The target is an iron ABC transporter permease from Bacillales, possibly a single domain of it: MIVRMEDIKIIDNYVTIQTTTPMKVVSSAMHNPGFGYYTHLLNRSVPKTYDERKPHHELRCFLQSAGFPIDKTVAMMTAVDARFATIREFTYEGLHLVVMITAGLGNAVDITRAFHRQEQYHAGTINTWVLINGKLSDEALFQAMISTTEAKVKALIDENITDPTTGTLATGTSTDSLLIASTEEGDFHQYAGPITMLGKVIGHGVYETMREAIQKYKKEKEANPL

The starting design is a 93-residue minibinder: DDDEDDKDYGPVDLERFIAQMKELLRKKLEGKSPEEFRAMFLRFARSGAAYRRFRDAVEDEELFFFAFLARHEGRRLLRQGVTADEIVRRVYR

Structure prediction before any mutation:
């Protein structure tokens, strides 16, 4: 099984991918976080007025109603319209990965200056998928999360995104979520840090995809300043 | 009535909706008449405020799922021209 960008579907209110065999996944997603093997990934758009008191339960109801297999799905939520998902594909020397990002920057945060923040409501978030065609060790999955985060931060800095509360450069949003998935077929990757070819492709791919996603956000904000 | 919770949840699969409502009737709403079911369904399908009050108070996950389906899928089916009477007929048979 090889995951390609064409396998990601954008439907009115969600971005999804379904695979024939389970992927090895690590994520901070709201539904089925942590480590596991999953065939369905979901990034669900909700309105900015979303105010469910039990959002984990409401998300589970959505998955059930839409026919997603509850125990085989990893799911995130965003206030970003699914139509503005940025999906890119990268191939270098036999490595092949797909990046999906939805970026809402209305609640950008400098994590180093966040003591004044209330535990809180959030209108915007960055949700990132990195789907890797290969076999990854457990530590490579964690390193891929680290490499992805570094590339995201670099993209925010280079796009001059600031925390509106502190006036300093942002490192993310209050509610960012990240998913790394491997197909568990093909070459084995013990590590995914910046000196490995996998880490290099992740860093470049996430950076380029994140900058494009930030540009979509900026254009959408200018066209609809609400 | 109102609907400030007008989230677009995508297309509604009528056959899946009916099957899920049948299962909820069997598991949690056993003994409800077609008229009682219809009233419960329409309460949530027609009123976001009634849905939110019930959502915020209910502890039972399957009763919450019933209200969720009525609000977010049932309302859309009604807007598309499927009648409450047809839904009830299919759920009960």
């Amino acid at each position: 099984m090889i995951v390609r960008m064409e396998d990601i579907k954008i439907i009115d209110n969600y971005v999804t991918i379904q695979t024939t065999t389970p992927m090895k996944v690590v994520s901070s997603a709201m539904h089925n976080p942590g480590f596991g093997y999953y065939t369905h990934l979901l990034n669900r758009s909700v309105p900015k007025t979303y105010d469910e008191r039990k959002p984990h339960h409401e998300l589970r109801c959505f998955l059930q109603s839409a026919g997603f297999p509850i125990d085989k799905t990893v799911a995130m939520m965003t206030a970003v319209d699914a139509r503005f998902a940025t999906i890119r594909e990268f191939t270098y020397e036999g490595l092949h990965l797909v990046v999906m990002i939805t970026a809402g920057l209305g609640n950008a945060v400098d994590i180093t200056r966040a003591f004044h923040r209330q535990e809180q409501y959030h209108a915007g978030t960055i949700n990132t998928w990195v789907l890797i065609n290969g076999k990854l060790s457990d530590e490579a999955l964690f390193q891929a999360m680290i490499s992805t985060t570094e590339a995201k931060v670099k993209a925010l800095i280079d796009e001059n995104i600031t925390d509106p509360t502190t006036g300093t450069l942002a490192t993310g949003t209050s509610t960012d979520s990240l998913l790394i998935a491997s197909t568990e077929e093909g070459d084995f990757h013990q590590y995914a840090g910046p000196i490995t070819m996998l880490g290099k492709v992740i860093g470049h791919g996430v950076y380029e995809t994140m900058r494009e996603a930030i540009q979509k956000y900026k254009k959408e904000k200018e066209a609809n300043p609400l | 009535d109102d609907d400030e919770d007008d989230k677009d949840y995508g297309p509604v699969d009528l056959e899946r909706f009916i099957a899920q409502m049948k299962e909820l009737l069997r598991k949690k709403l056993e003994g409800k008449s077609p008229e009682e079911f219809r009233a419960m369904f329409l309460r949530f399908a027609r009123s976001g405020a009634a849905y939110r009050r019930f959502r915020d108070a209910v502890e039972d996950e399957e009763l919450f799922f019933f209200a969720f389906l009525a609000r977010h899928e049932g309302r859309r089916l009604l807007r598309q021209g499927v009648t409450a009477d047809e839904i009830v007929r299919r759920v009960y048979r």

The site centres on a helical stretch of the target from His57 to Ala66, flanked by a charged loop (Asp51 to Lys54) and a patch around Asn13 and Pro47. The binder's fifth helix lies along that stretch, presenting Glu61, Phe64, Phe65, Phe68, Leu69 and Glu73. Its fourth helix meets the charged loop, and its first two helices reach the edges of the site. All structures and binding outcomes here are computer predictions, not measurements.

The first trial, F64K, is predicted to bind far worse than the starting design. The binder's Phe64 rests against target His57, Glu58 and Cys61, and with lysine there the model finds no reliable bound arrangement. Although lysine could in principle pair with Glu58, a flexible, charged chain is probably a poor substitute for a broad ring. The starting design remains the working design.

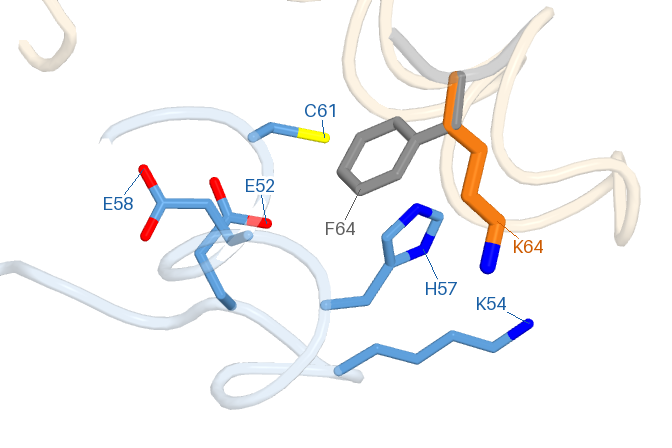
F64K laid onto the earlier design's pose near target His57, Glu58 and Cys61, with the old side chain gray, the new one orange and target residues blue. Each close-up shows one of several predicted models, with close polar atoms joined by dashes; the discussion ignores those that don't recur across predictions.

With D56E/F64L, predicted binding is far worse, and the complex cannot be modelled with confidence. The binder's Asp56, which touches target Arg53, grows by a carbon, while position 64 stays hydrophobic but loses its ring. This trial alone cannot divide the blame, and neither substitution is kept.

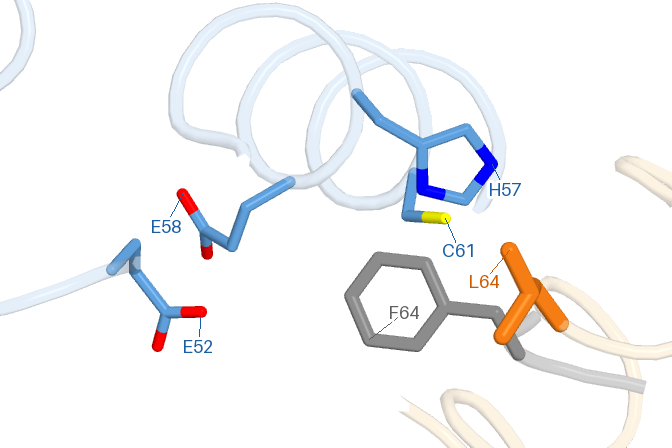
F64L beside target Glu52, His57, Glu58 and Cys61.

F68M is predicted to bind far worse. The binder's Phe68 covers target Glu58, Cys61 and Phe62, and the methionine variant has no dependable placement. Methionine is greasy but flexible, which suggests that hydrophobicity alone is not enough here.

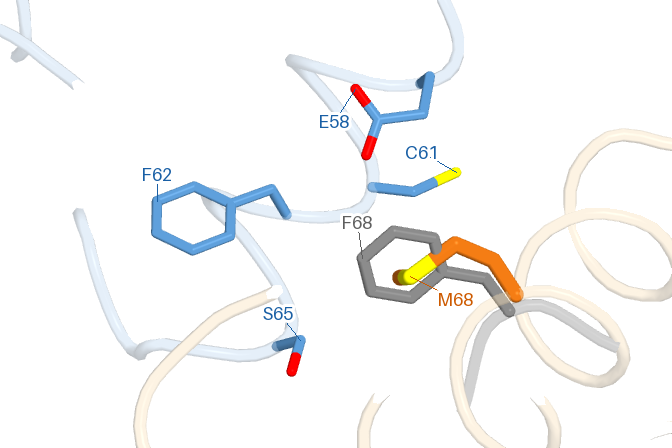
F68M among target Glu58, Cys61, Phe62 and Ser65.

F64Y leaves predicted binding about the same. Tyrosine preserves the ring's contacts with target His57, Glu58 and Cys61 and adds a hydrogen bond to Glu52. That bond brings no evident gain, perhaps because both partners must give up water to form it. Set beside lysine and leucine, tyrosine suggests that the ring is what matters. The working design keeps Phe64.

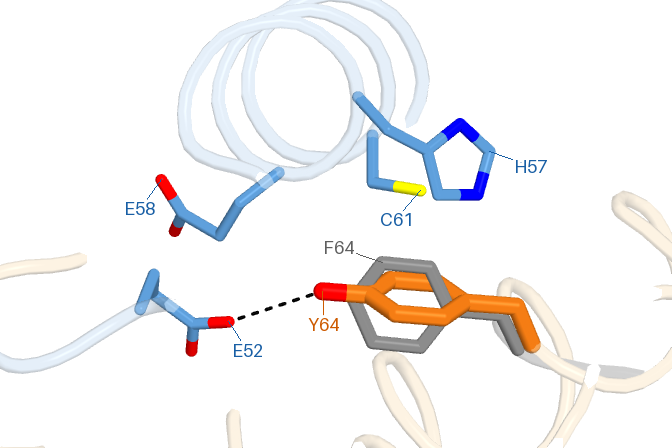
F64Y with target Glu52, His57, Glu58 and Cys61.

Y51R is predicted to bind worse. The binder's Tyr51 only grazes target Glu52, and although arginine offers a complementary charge, the variant's position on the target becomes uncertain. So light a contact does not explain the loss.

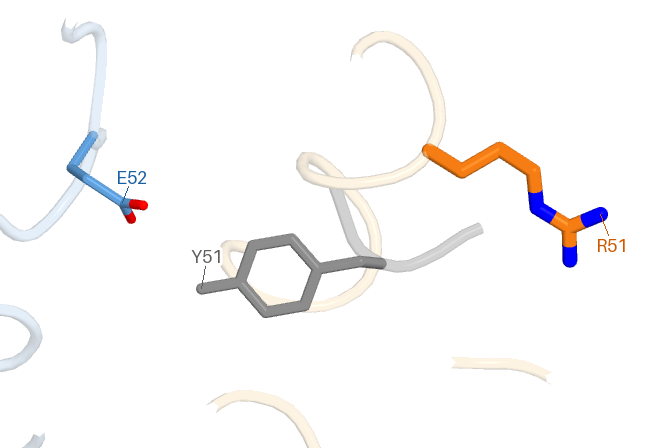
Y51R laid onto the earlier design's pose, next to target Glu52.

On its own, D56E gives worse predicted binding. Glutamate retains the charge of Asp56 beside target Arg53, yet no trustworthy complex emerges, so side-chain length may matter. The drop is smaller than for D56E/F64L, implying that the leucine did further harm in that pair.

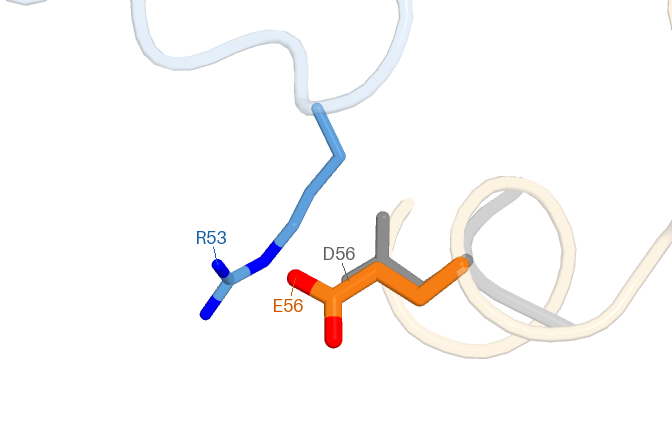
D56E beside target Arg53.

D56Y is predicted to bind worse, again without a well-defined complex. Tyrosine might have stacked against target Arg53, but it is bulkier than aspartate and uncharged. Since glutamate also loses ground, the likeliest reading is that this position suits a short side chain, and Asp56 stays.

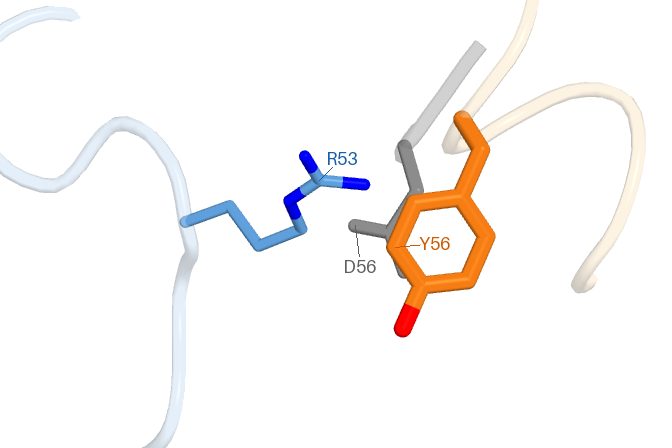
D56Y laid onto the earlier design's pose, near target Arg53.

For F68Q, the prediction is far worse binding. A polar amide replaces the ring that lay against target Glu58, Cys61 and Phe62, and the model cannot settle the binder in place. The largely nonpolar surface of Cys61 and Phe62 probably offers glutamine little in return for shedding its water.

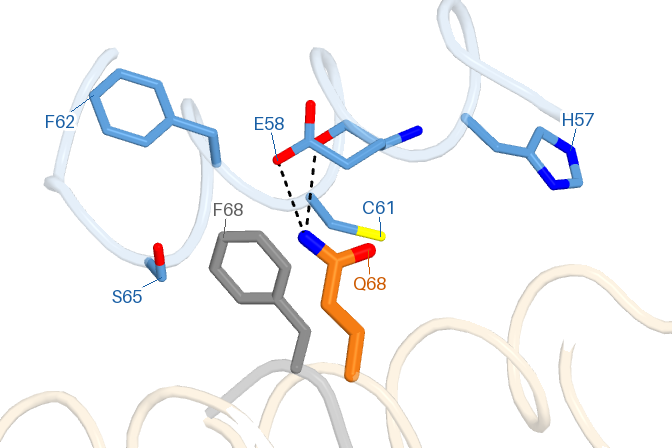
F68Q among target His57, Glu58, Cys61, Phe62 and Ser65.

E4D/K7L makes no appreciable difference to predicted binding. In the binder's first helix, Glu4 had brushed target Thr49, and Lys7 had brushed Asn13. Asp4 makes no lasting contact, while Leu7 settles against target Pro47 and Tyr50. The new hydrophobic contact yields no net benefit in this pair, which is not carried forward.

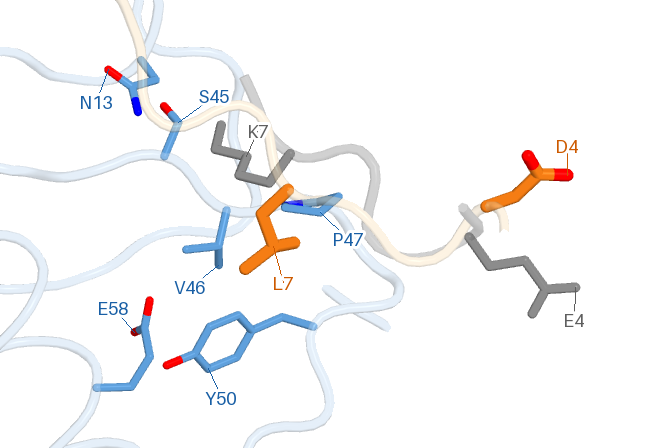
K7L and E4D, with target Asn13, Pro47 and Tyr50 among the residues drawn.

E61R is predicted to bind worse. The binder's Glu61 leans on target His57 and forms a salt bridge with Arg60. Reversing the charge would set one arginine against another, a plausible reason why the variant lacks a convincing binding mode.

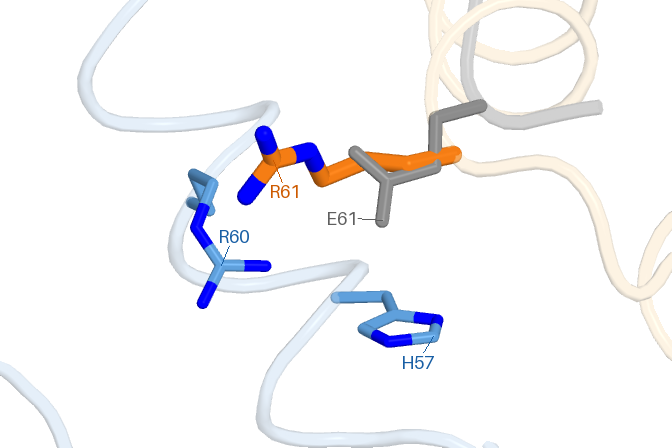
E61R with target His57 and Arg60.

Predicted binding is worse with F68I, and the complex is poorly defined. Isoleucine costs less than methionine or glutamine did, but its compact, branched shape presumably cannot span target Glu58, Cys61 and Phe62 as the ring does. The working design retains Phe68.

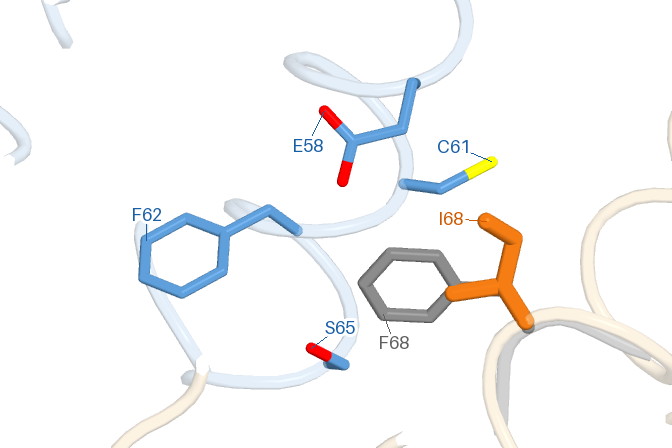
F68I against target Glu58, Cys61, Phe62 and Ser65.

K7A is predicted to bind about as well as the working design. The binder's Lys7 had only a faint contact with target Asn13, and alanine has no steady one. Together with the leucine variant, this suggests that the side chain contributes little at this stage. Lysine stays.

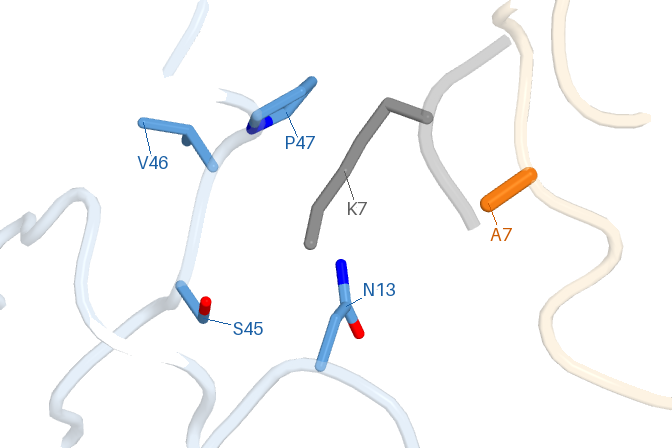
K7A near target Asn13, Ser45, Val46 and Pro47.

F65W makes predicted binding far worse. The binder's Phe65 lies against target Cys61, Gln64 and Ser65, and with tryptophan no credible complex forms in the model. The double ring may be too large for a spot so close to the target helix.

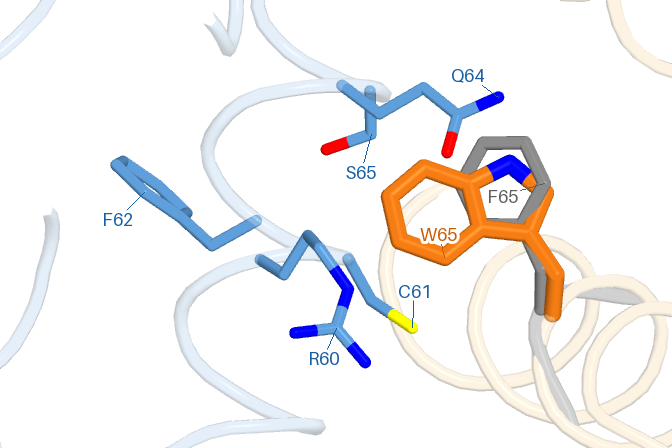
F65W laid onto the earlier design's pose, by target Cys61, Gln64 and Ser65.

Q20N is predicted to bind better. The binder's Gln20 had hydrogen-bonded to the backbone of target Gln64, whereas the shorter asparagine only skims Gln64 and Ser65. The binder's Arg16 also loses its hydrogen bond to the backbone of target Ala66. These contacts do not account for the gain, but the variant becomes the working design.

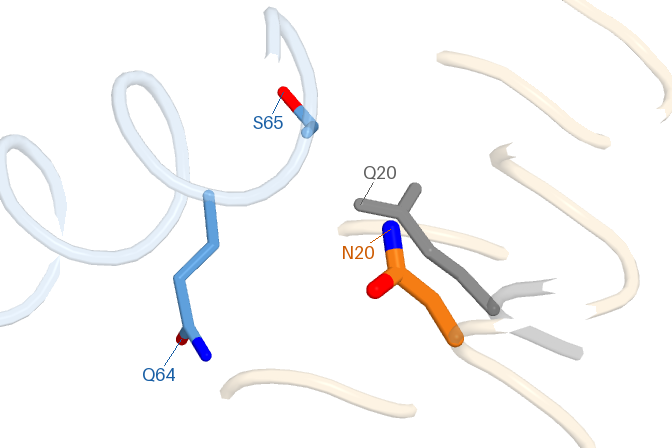
Q20N beside target Gln64 and Ser65.

D8Y/F65H is predicted to bind better than the Asn20 working design. Like Asp8, the binder's Tyr8 makes a backbone hydrogen bond to target Asn13 and touches Pro47, but it also spreads over Ser45 and Val46. His65 keeps phenylalanine's contacts with target Cys61 and Gln64 and adds a hydrogen bond to Gln64. Elsewhere, the binder's Asp5 comes to rest on Pro47. Wider coverage by tyrosine could help, as could a small polar ring facing a polar neighbour, but neither is tested alone. Both enter the working design.

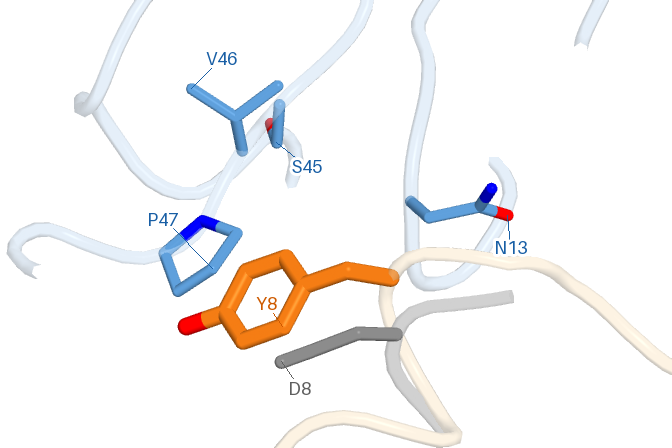
D8Y with target Asn13, Ser45, Val46 and Pro47.

With Y9E/R55Y, the binder is predicted to bind far worse and has no reliable position on the target. Its Tyr9 had lightly touched target Asn13, Arg44, Glu58 and Phe62, while Arg55 formed salt bridges with Asp51 and Glu52. Losing those bridges is a likely cost, and Glu9 could also be repelled by Glu58. The effects cannot be separated, and both substitutions are dropped.

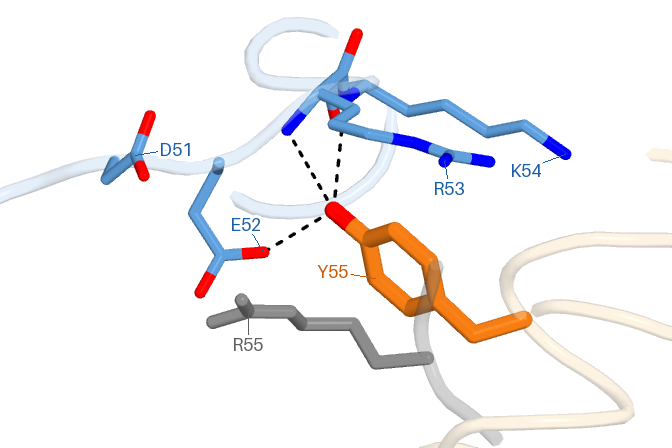
R55Y by target Asp51, Glu52, Arg53 and Lys54.

E73Y is predicted to bind better. The binder's Glu73 had hydrogen-bonded to target Ser65, and tyrosine lies against that residue instead. The binder's Lys7 and Tyr8 now press on target Asn13, and Asn20 gains a hydrogen bond to the backbone of Gln64. Meanwhile, binder Asp5 leaves Pro47, Asp56 stops packing against Arg53, and Val58 loses its backbone hydrogen bond to Lys54. The gain may come from the ring or from this wider readjustment. Tyr73 joins the working design.

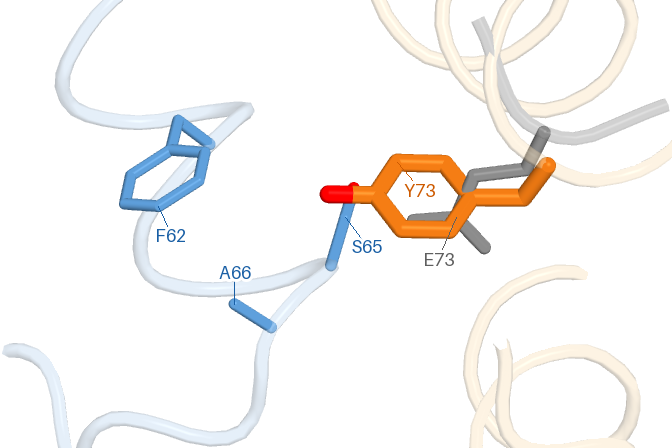
E73Y near target Phe62, Ser65 and Ala66.

The best design overall carries D8Y/Q20N/F65H/E73Y and is predicted to bind far better than the start, with a confidently modelled interface: DDDEDDKYYGPVDLERFIANMKELLRKKLEGKSPEEFRAMFLRFARSGAAYRRFRDAVEDEELFHFAFLARHYGRRLLRQGVTADEIVRRVYR

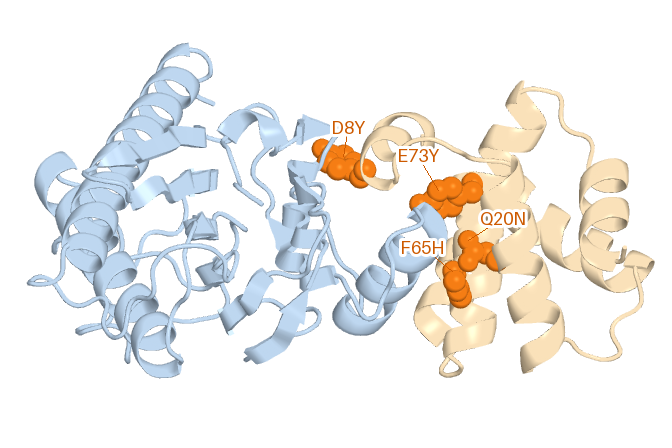
The whole final complex, with the target pale blue, the binder pale orange and the side chains that differ from the start as orange spheres.

The predictions favor a binder whose fifth helix lays aromatic rings around target Cys61. Position 68 does best with phenylalanine, reaching target Glu58 and Phe62, and position 64 accepts phenylalanine or tyrosine. Position 65 accommodates phenylalanine or, as tested alongside Tyr8, histidine, which in the final model hydrogen-bonds to target Gln64 and Ser65. Leu69 and the favored Tyr73 extend the binder's cover over Ser65.

Around that core, the models favor complementary charges: binder Glu61 opposite target Arg60, and a short Asp56 near Arg53. The final model also pairs binder Arg55 with target Asp51 and Glu52, and binder Glu59 with Arg53 and Lys54, though neither binder residue is tested alone. At the edges, asparagine is preferred to glutamine at position 20, Tyr8 covers target Ser45 to Pro47, and position 7 appears tolerant.

The predictions argue against removing the rings at binder positions 64 and 68, placing tryptophan at 65, enlarging Asp56, putting arginine at 51 or 61, and making the paired change Y9E/R55Y.